The target is the flagellar protein FliJ from Limnohabitans.

Target sequence: MRQARACWPVLVKKANDEVIQLQTELGQALARVDQLQASHQRLCNMYDEYRLKEQHTQTEALGMQASVNQRQFMVQLLNLQQRVALDLSKAQSTVAELRKKRILADIELQKMQALEEQDQLAVRRDQQKHEQRQLDELGVRQFNLRLQS

Starting binder sequence: MRRPDPRFDRYEREMFRAFKRFVRDFRRSGDSELARLALELFESFLRAFGGGYPDARDDLVRILARAR

Predicted complex (target, then binder):
Amino acid sequence: MRQARACWPVLVKKANDEVIQLQTELGQALARVDQLQASHQRLCNMYDEYRLKEQHTQTEALGMQASVNQRQFMVQLLNLQQRVALDLSKAQSTVAELRKKRILADIELQKMQALEEQDQLAVRRDQQKHEQRQLDELGVRQFNLRLQS
Amino acid sequence: MRRPDPRFDRYEREMFRAFKRFVRDFRRSGDSELARLALELFESFLRAFGGGYPDARDDLVRILARAR
């Protein structure tokens, strides 16, 4: 009599654990993107506020050294903004990679579940054939016993 | 009622809060290079807008070093 193979539940669990692990990693990667997007937007707002302040104050109120210092501040603000934007782009690429891996892991889980189902159906068919042959044998024996009496 | 620090206007106070948040957030996420750049940017801010406030950098560095 055929029995279900013990490997399929193990392989299904392994594939399911991989999907769950990738879901966790994807959540962490999305939180990283959200953090960097917020920082980037804040830097953009700071730059806009500086440009508005500069337009209203720069012409008569500033000496030569103060103008240089404010220019240097603006250059460094744009540098930090650019560095955050580069890290954001890398974080977005990591999200894209994890989404692809999640899709492949979902497909692998689906394949393992299908193989487990096929094995279970084969076991059920063999069990039904075995039980039918035993019932047929019992019926013949009981029929023969009744013919004697 | 608290008085505003006369050496910082509204723009400078908003920048101070932003730099503190950047340093805290970047340190918590392990972004030590971004945290360093945020501190350098704030030093540049003090040169551009801090004028003759001689201890502001040291005070702010101590405050930012305690941020989480």

All structures, and all verdicts on whether a change helped, hurt or preserved binding, came from computation rather than measurement.

## Mutant 1: D9S, E14R, S29Q

With D9S, E14R and S29Q, the binder was predicted to bind more tightly, and this mutant became the incumbent. Its loop lost a salt bridge to target K53, but on helix 1, R14 paired with target E49, and Q29 packed against target Q35 where serine had hydrogen-bonded. Binder D25 also picked up a salt bridge to target R42. Better charge matching may have helped, though no replacement was isolated.

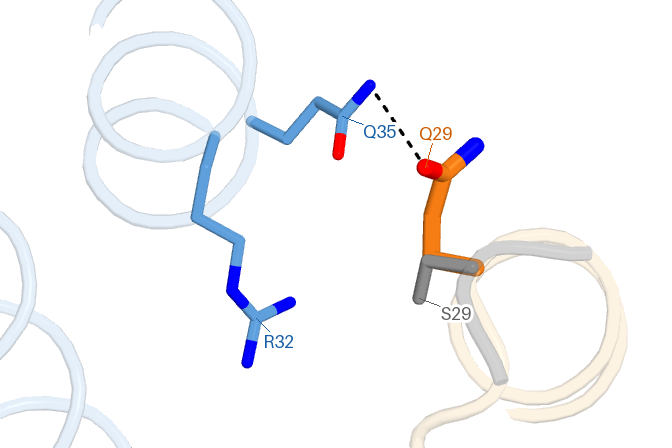
S29Q beside target R32 and Q35, with the old side chain in gray, the new one in orange and target residues in blue. These views use one predicted model apiece and draw its polar contacts as dashes; the text goes by what most predictions agree on, which may be fewer bonds.

## Mutant 2: E33Y, L34W, A48S

E33Y, L34W and A48S on helix 2 made the binder far less likely to bind, by the model. Binder E33 had formed a salt bridge with target R83, L34 had packed on target R83 and V84, and A48 on target N69 and Q70. Lost charge pairing or crowding by the new rings may have mattered, but there was no reliable pose to check.

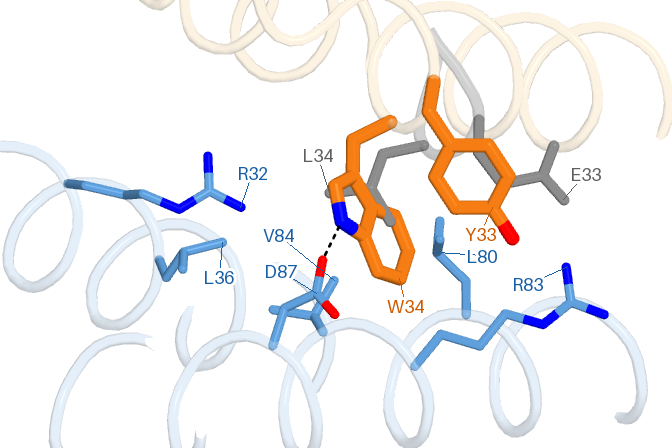
L34W and E33Y near target L80, R83, V84 and D87.

## Mutant 3: Y11Q

Y11Q alone tightened predicted binding and was carried forward into a new incumbent. The helix 1 tyrosine had lain against target E49 and K53, whereas glutamine hydrogen-bonded to target Y50. Packing shifted too: binder M15 reached target Y50 and binder F26 reached target V84, while some contacts elsewhere lapsed. The slimmer, polar side chain probably let the helix seat better.

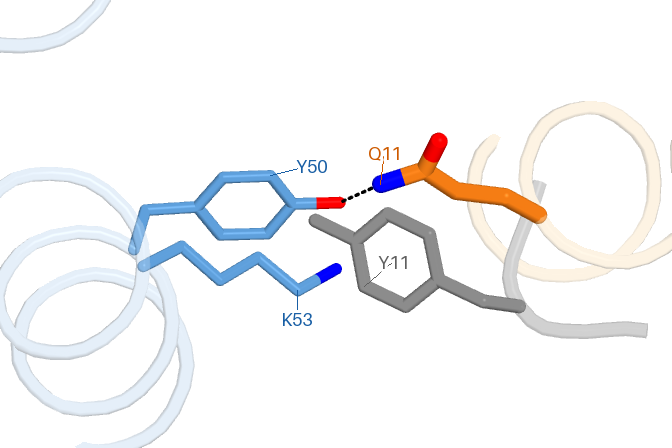
Y11Q with target Y50 and K53, the old binder overlaid on the new pose.

## Mutant 4: D25E

D25E left predicted binding essentially unchanged, and the incumbent stayed. Both acids formed a salt bridge from helix 1 to target R42, whose long, flexible side chain could presumably accommodate either length.

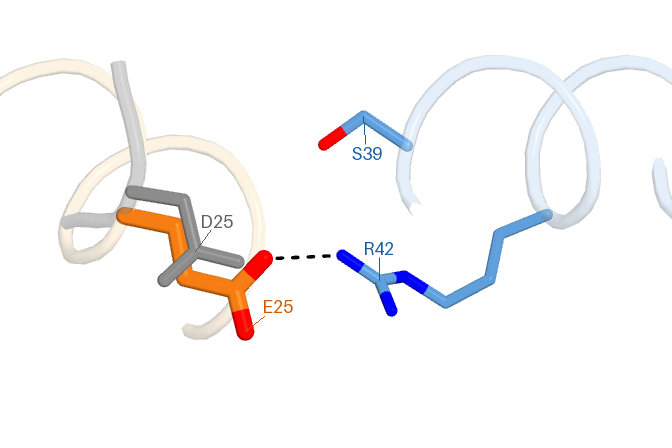
D25E near target S39 and R42.

## Mutant 5: Q29A, R47E, F49R

The mutant carrying Q29A, R47E and F49R was predicted to bind more weakly. Alanine gave up the hydrogen bonds to target R32 and Q35. At the end of helix 2, binder F49 had packed among target Y50, Q70 and F73, but arginine found no lasting partner, plausibly a poor match for that largely aromatic patch. Binder E47 added a backbone hydrogen bond to target N69, while binder Q11 lost its bond to target Y50.

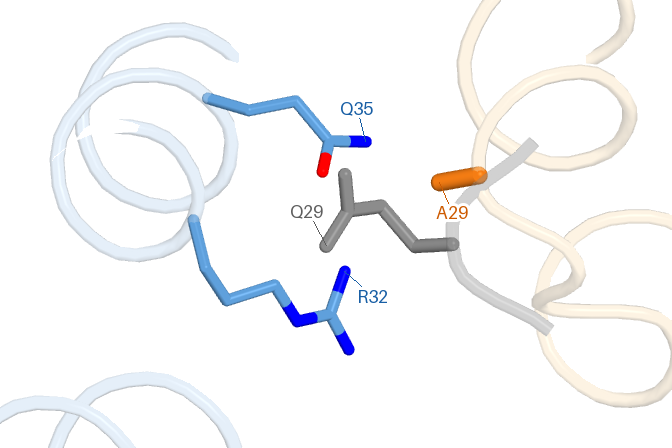
Q29A beside target R32 and Q35.

## Mutant 6: R28A, R47A, F49V

R28A, R47A and F49V also weakened predicted binding. Neither binder arginine had done much at the interface, and A47 gained a backbone hydrogen bond to target N69. Valine, however, lost the ring's contacts with target Y50, Q70 and F73, and binder Q11 again let go of target Y50. Valine, though hydrophobic, was probably too short to fill this site.

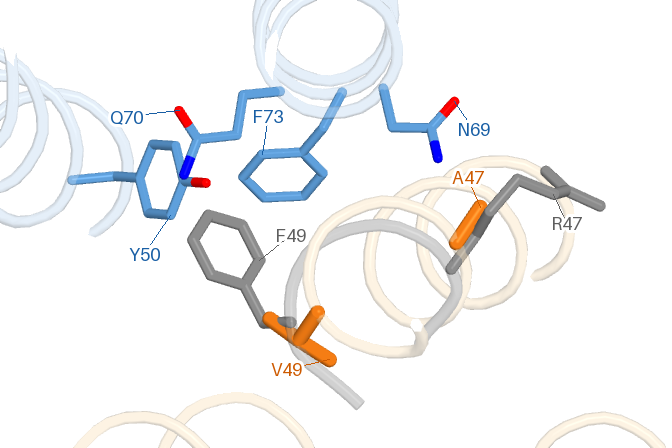
F49V and R47A with target Y50, N69, Q70 and F73.

## Mutant 7: F22L, D25T, L41N

Combining F22L, D25T and L41N left the binder far less likely to bind, by the model. The pose shifted, with binder L22 on target L43 and M46 instead of the ring's S39, R42 and L43. Threonine lost the salt bridge to target R42. On helix 2, L41 had packed against target F73, Q76, L77 and L80, but asparagine held only Q76. A polar amide probably suited that greasy surface poorly, although each replacement could have contributed.

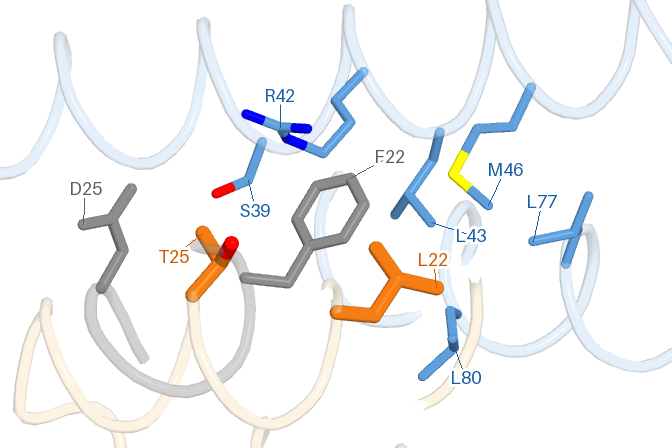
F22L and D25T with target S39, R42, L43, M46, L77 and L80.

## Mutant 8: F22M, E40R, F45E

After F22M, E40R and F45E, predicted binding was much weaker, and the model could not place the binder with confidence. Binder E40 had only grazed target Q76, but F22 had packed around target L43, and F45 against target Y50 and F73. Burying a carboxylate against those rings would be costly, making F45E a suspect alongside the loss of the F22 ring.

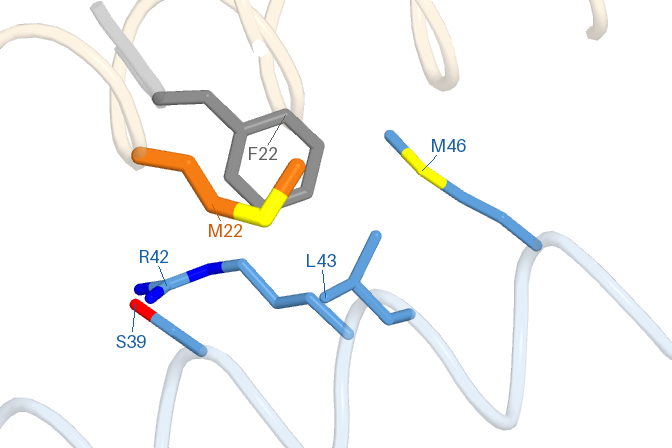
F22M near target S39, R42, L43 and M46.

## Mutant 9: Q11W, F22H, D31W

Q11W, F22H and D31W produced a large drop in predicted binding, despite plentiful contacts. Binder W11 traded the hydrogen bond to target Y50 for packing on target E49, Y50 and K53 and a bond to the E49 backbone. In the loop, W31 lay on target R32 and L36 but lost the R32 salt bridge. H22 kept the phenylalanine's partners, so the contacts alone did not explain the drop, though histidine's polarity may have been unwelcome beside target L43.

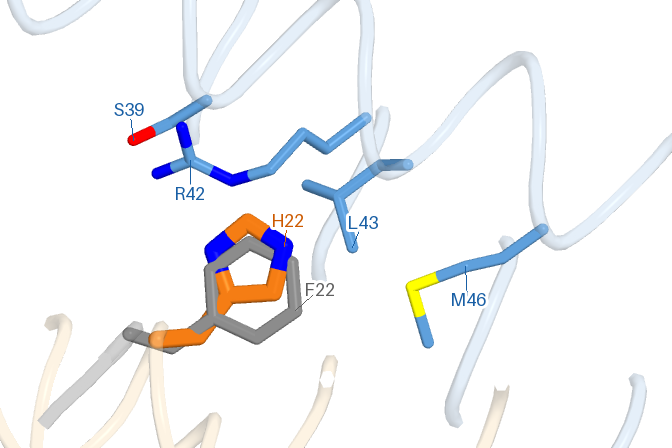
F22H with target S39, R42, L43 and M46.

## Mutant 10: F49Y

F49Y was about as likely to bind as the incumbent, by the model, and was not kept. Tyrosine packed on target Y50, Q70 and F73 just as phenylalanine had. Set beside the arginine and valine mutants, this suggested that the ring mattered and the hydroxyl was simply tolerated.

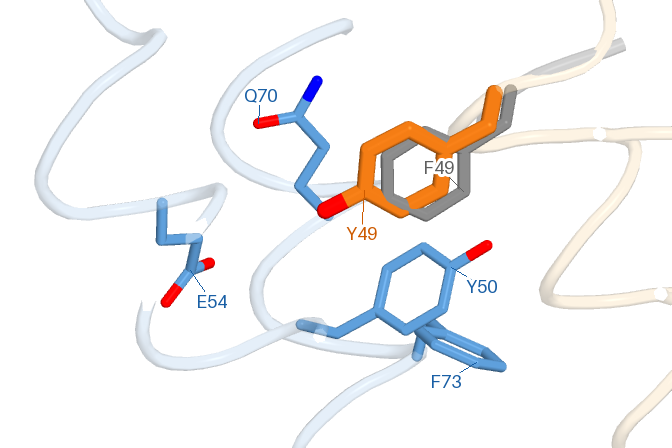
F49Y among target Y50, E54, Q70 and F73.

## Mutant 11: Q29A

On its own, Q29A made no appreciable difference to predicted binding. Alanine only brushed target R32 and Q35, so the glutamine's hydrogen bonds appeared dispensable, perhaps because water competes well at the interface's rim. That pointed to R47E or F49R as the trouble in mutant 5.

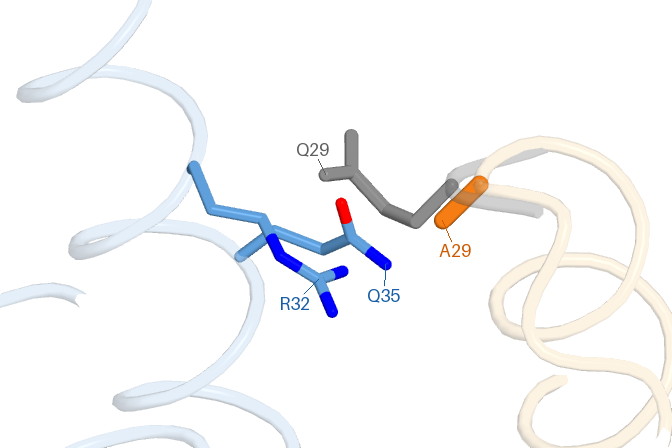
Q29A next to target R32 and Q35.

## Mutant 12: A18I, E40A, R47K

Predicted binding held level with A18I, E40A and R47K, so the incumbent remained. Before and after, these positions only skimmed target M46, Q76 and N69, respectively, which probably explained their tolerance. Binder S44 lost its hydrogen bond to target Q76 with no evident net cost.

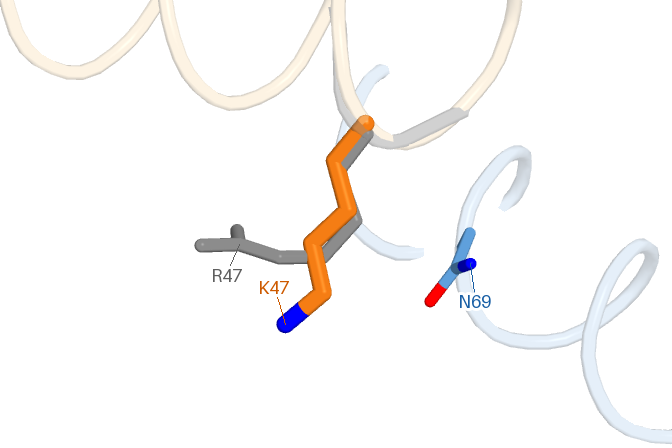
R47K beside target N69.

## Mutant 13: M15W, A18F, E40T

M15W, A18F and E40T made the binder less likely to bind, by the model. Binder W15 kept methionine's packing on target M46 and Y50, reached target F73 and hydrogen-bonded to target E49. Binder F18 now pressed on target R42 and M46, and T40 on target Q76. Yet binder R21 and D25 lost their packing and salt bridge with target R42, so the added bulk may have disrupted the fit of helix 1.

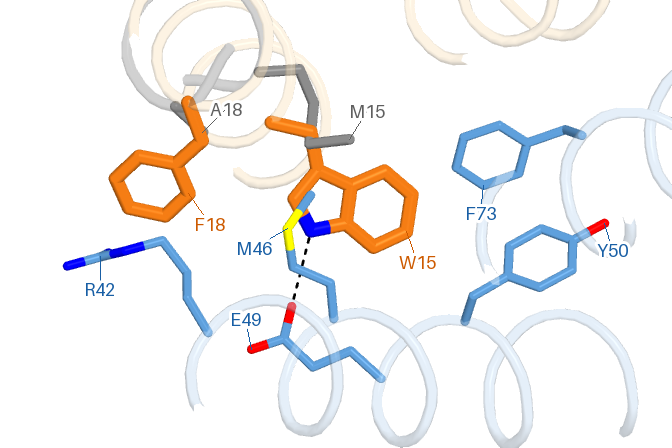
M15W and A18F with target R42, M46, E49, Y50 and F73.

## Mutant 14: M15Q, F22A, F49V

Together, M15Q, F22A and F49V were predicted to weaken binding greatly. No dependable pose emerged. The original side chains had covered a stretch of the target from S39 to Y50, along with Q70 and F73, and smaller or more polar ones presumably left too little hydrophobic surface to hold it.

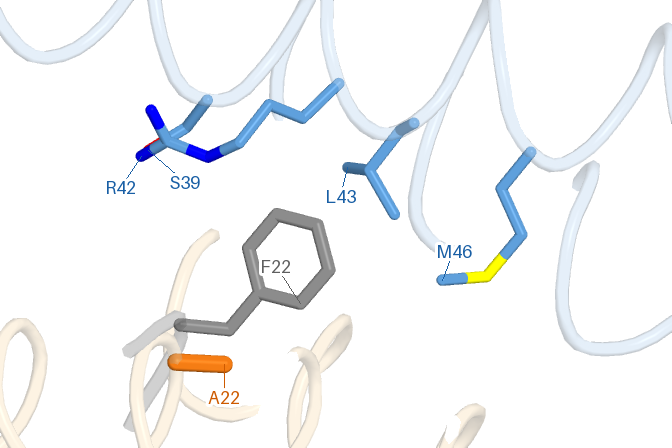
F22A near target S39, R42, L43 and M46, the mutant overlaid on the incumbent's pose.

## Mutant 15: M15Q, Q29L, F45V

The M15Q, Q29L and F45V mutant was far less likely to bind, by the model, and also lacked a credible pose. Since binder Q29 had been dispensable, suspicion fell mainly on binder M15 and F45. Both had packed on target Y50, with M15 also on target M46 and F45 on target F73, and glutamine and valine probably could not cover that patch.

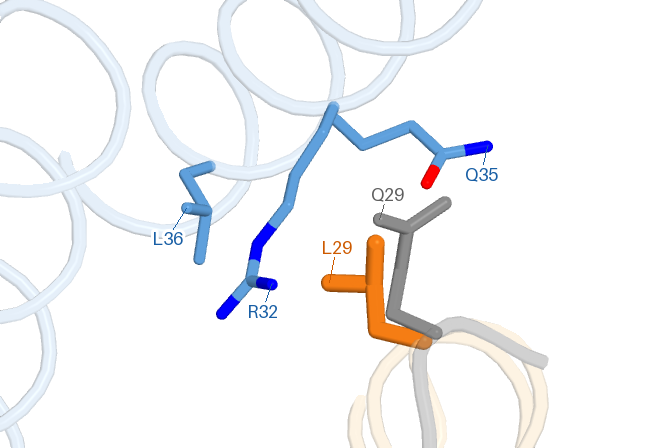
Q29L near target R32, Q35 and L36.

## Mutant 16: D25N, D31S, E40G

D25N, D31S and E40G had little effect on predicted binding and were not adopted. Asparagine lost the salt bridge to target R42, and glycine stayed marginal near target Q76. Serine swapped the salt bridge with target R32 for a hydrogen bond and removed an acid near target D87. Meanwhile, binder E33 and L34 engaged target R83. The lost charge pairs were apparently either minor or compensated.

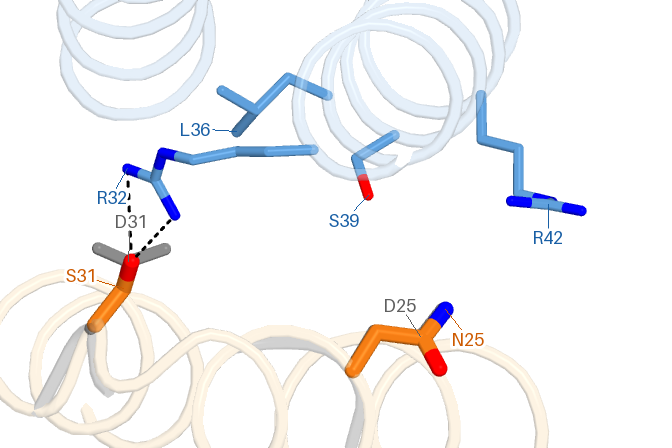
D31S and D25N with target R32, L36, S39 and R42.

## Mutant 17: F22A, L37A, F49V

With F22A, L37A and F49V, the binder was predicted to bind more weakly. All three lost their packing: A22 merely grazed target R42, A37 target L80 and R83, and V49 target K53. Binder E12 gained a salt bridge to target K53. The drop was milder than in mutant 14, which shared F22A and F49V, hinting that retaining binder M15 helped.

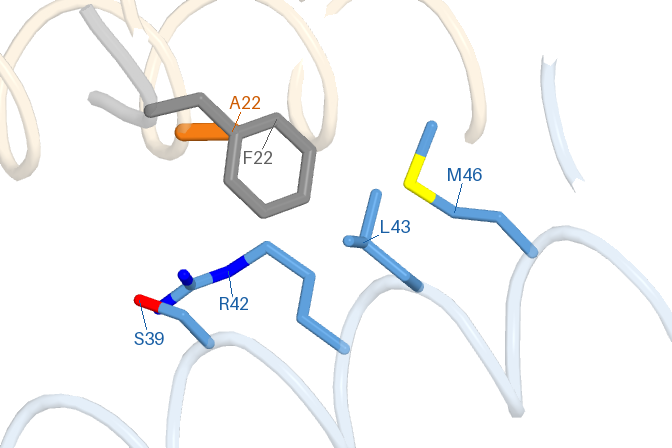
F22A with target S39, R42, L43 and M46.

## Mutant 18: R14M, L37E, A48G

R14M, L37E and A48G left the binder roughly as likely to bind, by the model, and the incumbent stood. Methionine lost both the salt bridge to target E49 and the like-charge approach to target K53, effects that may have cancelled. Glutamate gave up packing on target L80 but paired with target R83, and glycine exchanged packing on target N69 and Q70 for a backbone hydrogen bond to Q70.

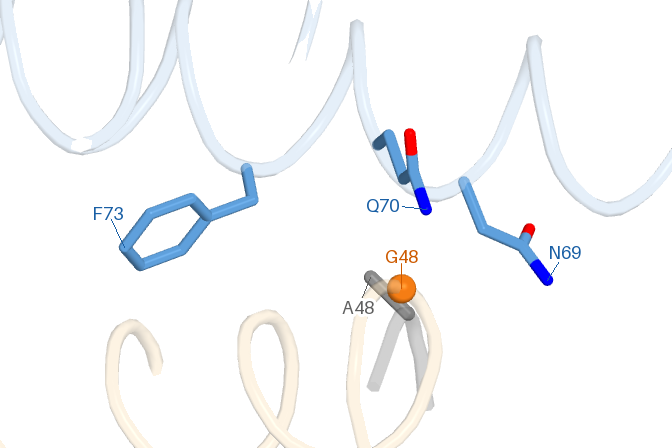
A48G near target N69, Q70 and F73.

## What the target wants

The best design was mutant 3, carrying D9S, Y11Q, E14R and S29Q. It was predicted to bind far more tightly than the starting binder, with a confidently modelled interface.

Final binder sequence: MRRPDPRFSRQERRMFRAFKRFVRDFRRQGDSELARLALELFESFLRAFGGGYPDARDDLVRILARAR

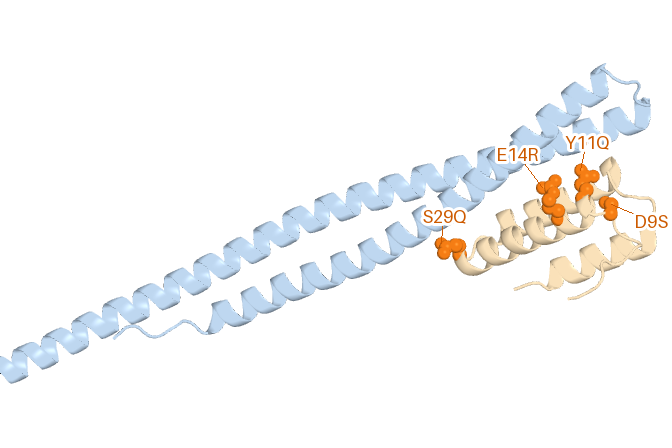
The final complex, with the target in pale blue, the binder in pale orange and side chains that differ from the start as orange spheres.

The predictions favored a hydrophobic core spread over both binder helices. On helix 1, that meant methionine at 15 against target M46 and Y50, and phenylalanine at 22 against target S39, R42 and L43, supported by the unvaried binder F19 and F26. On helix 2, it meant leucine at 41 on target F73, L77 and L80, with phenylalanine at 45 and phenylalanine or tyrosine at 49 against target Y50 and F73. Apart from F49Y, these core positions were changed only in combination, so their individual weights remained uncertain.

At the edge, the clearest preference was for glutamine over tyrosine at binder position 11, hydrogen-bonding to target Y50. Binder positions 14, 25, 29, 31, 40 and 47 tolerated substitutions, and 37 accepted a glutamate paired with target R83. Above all, the predictions argued against shrinking the core side chains, making them polar or charged, or adding bulky rings to the binding face merely to gain contacts.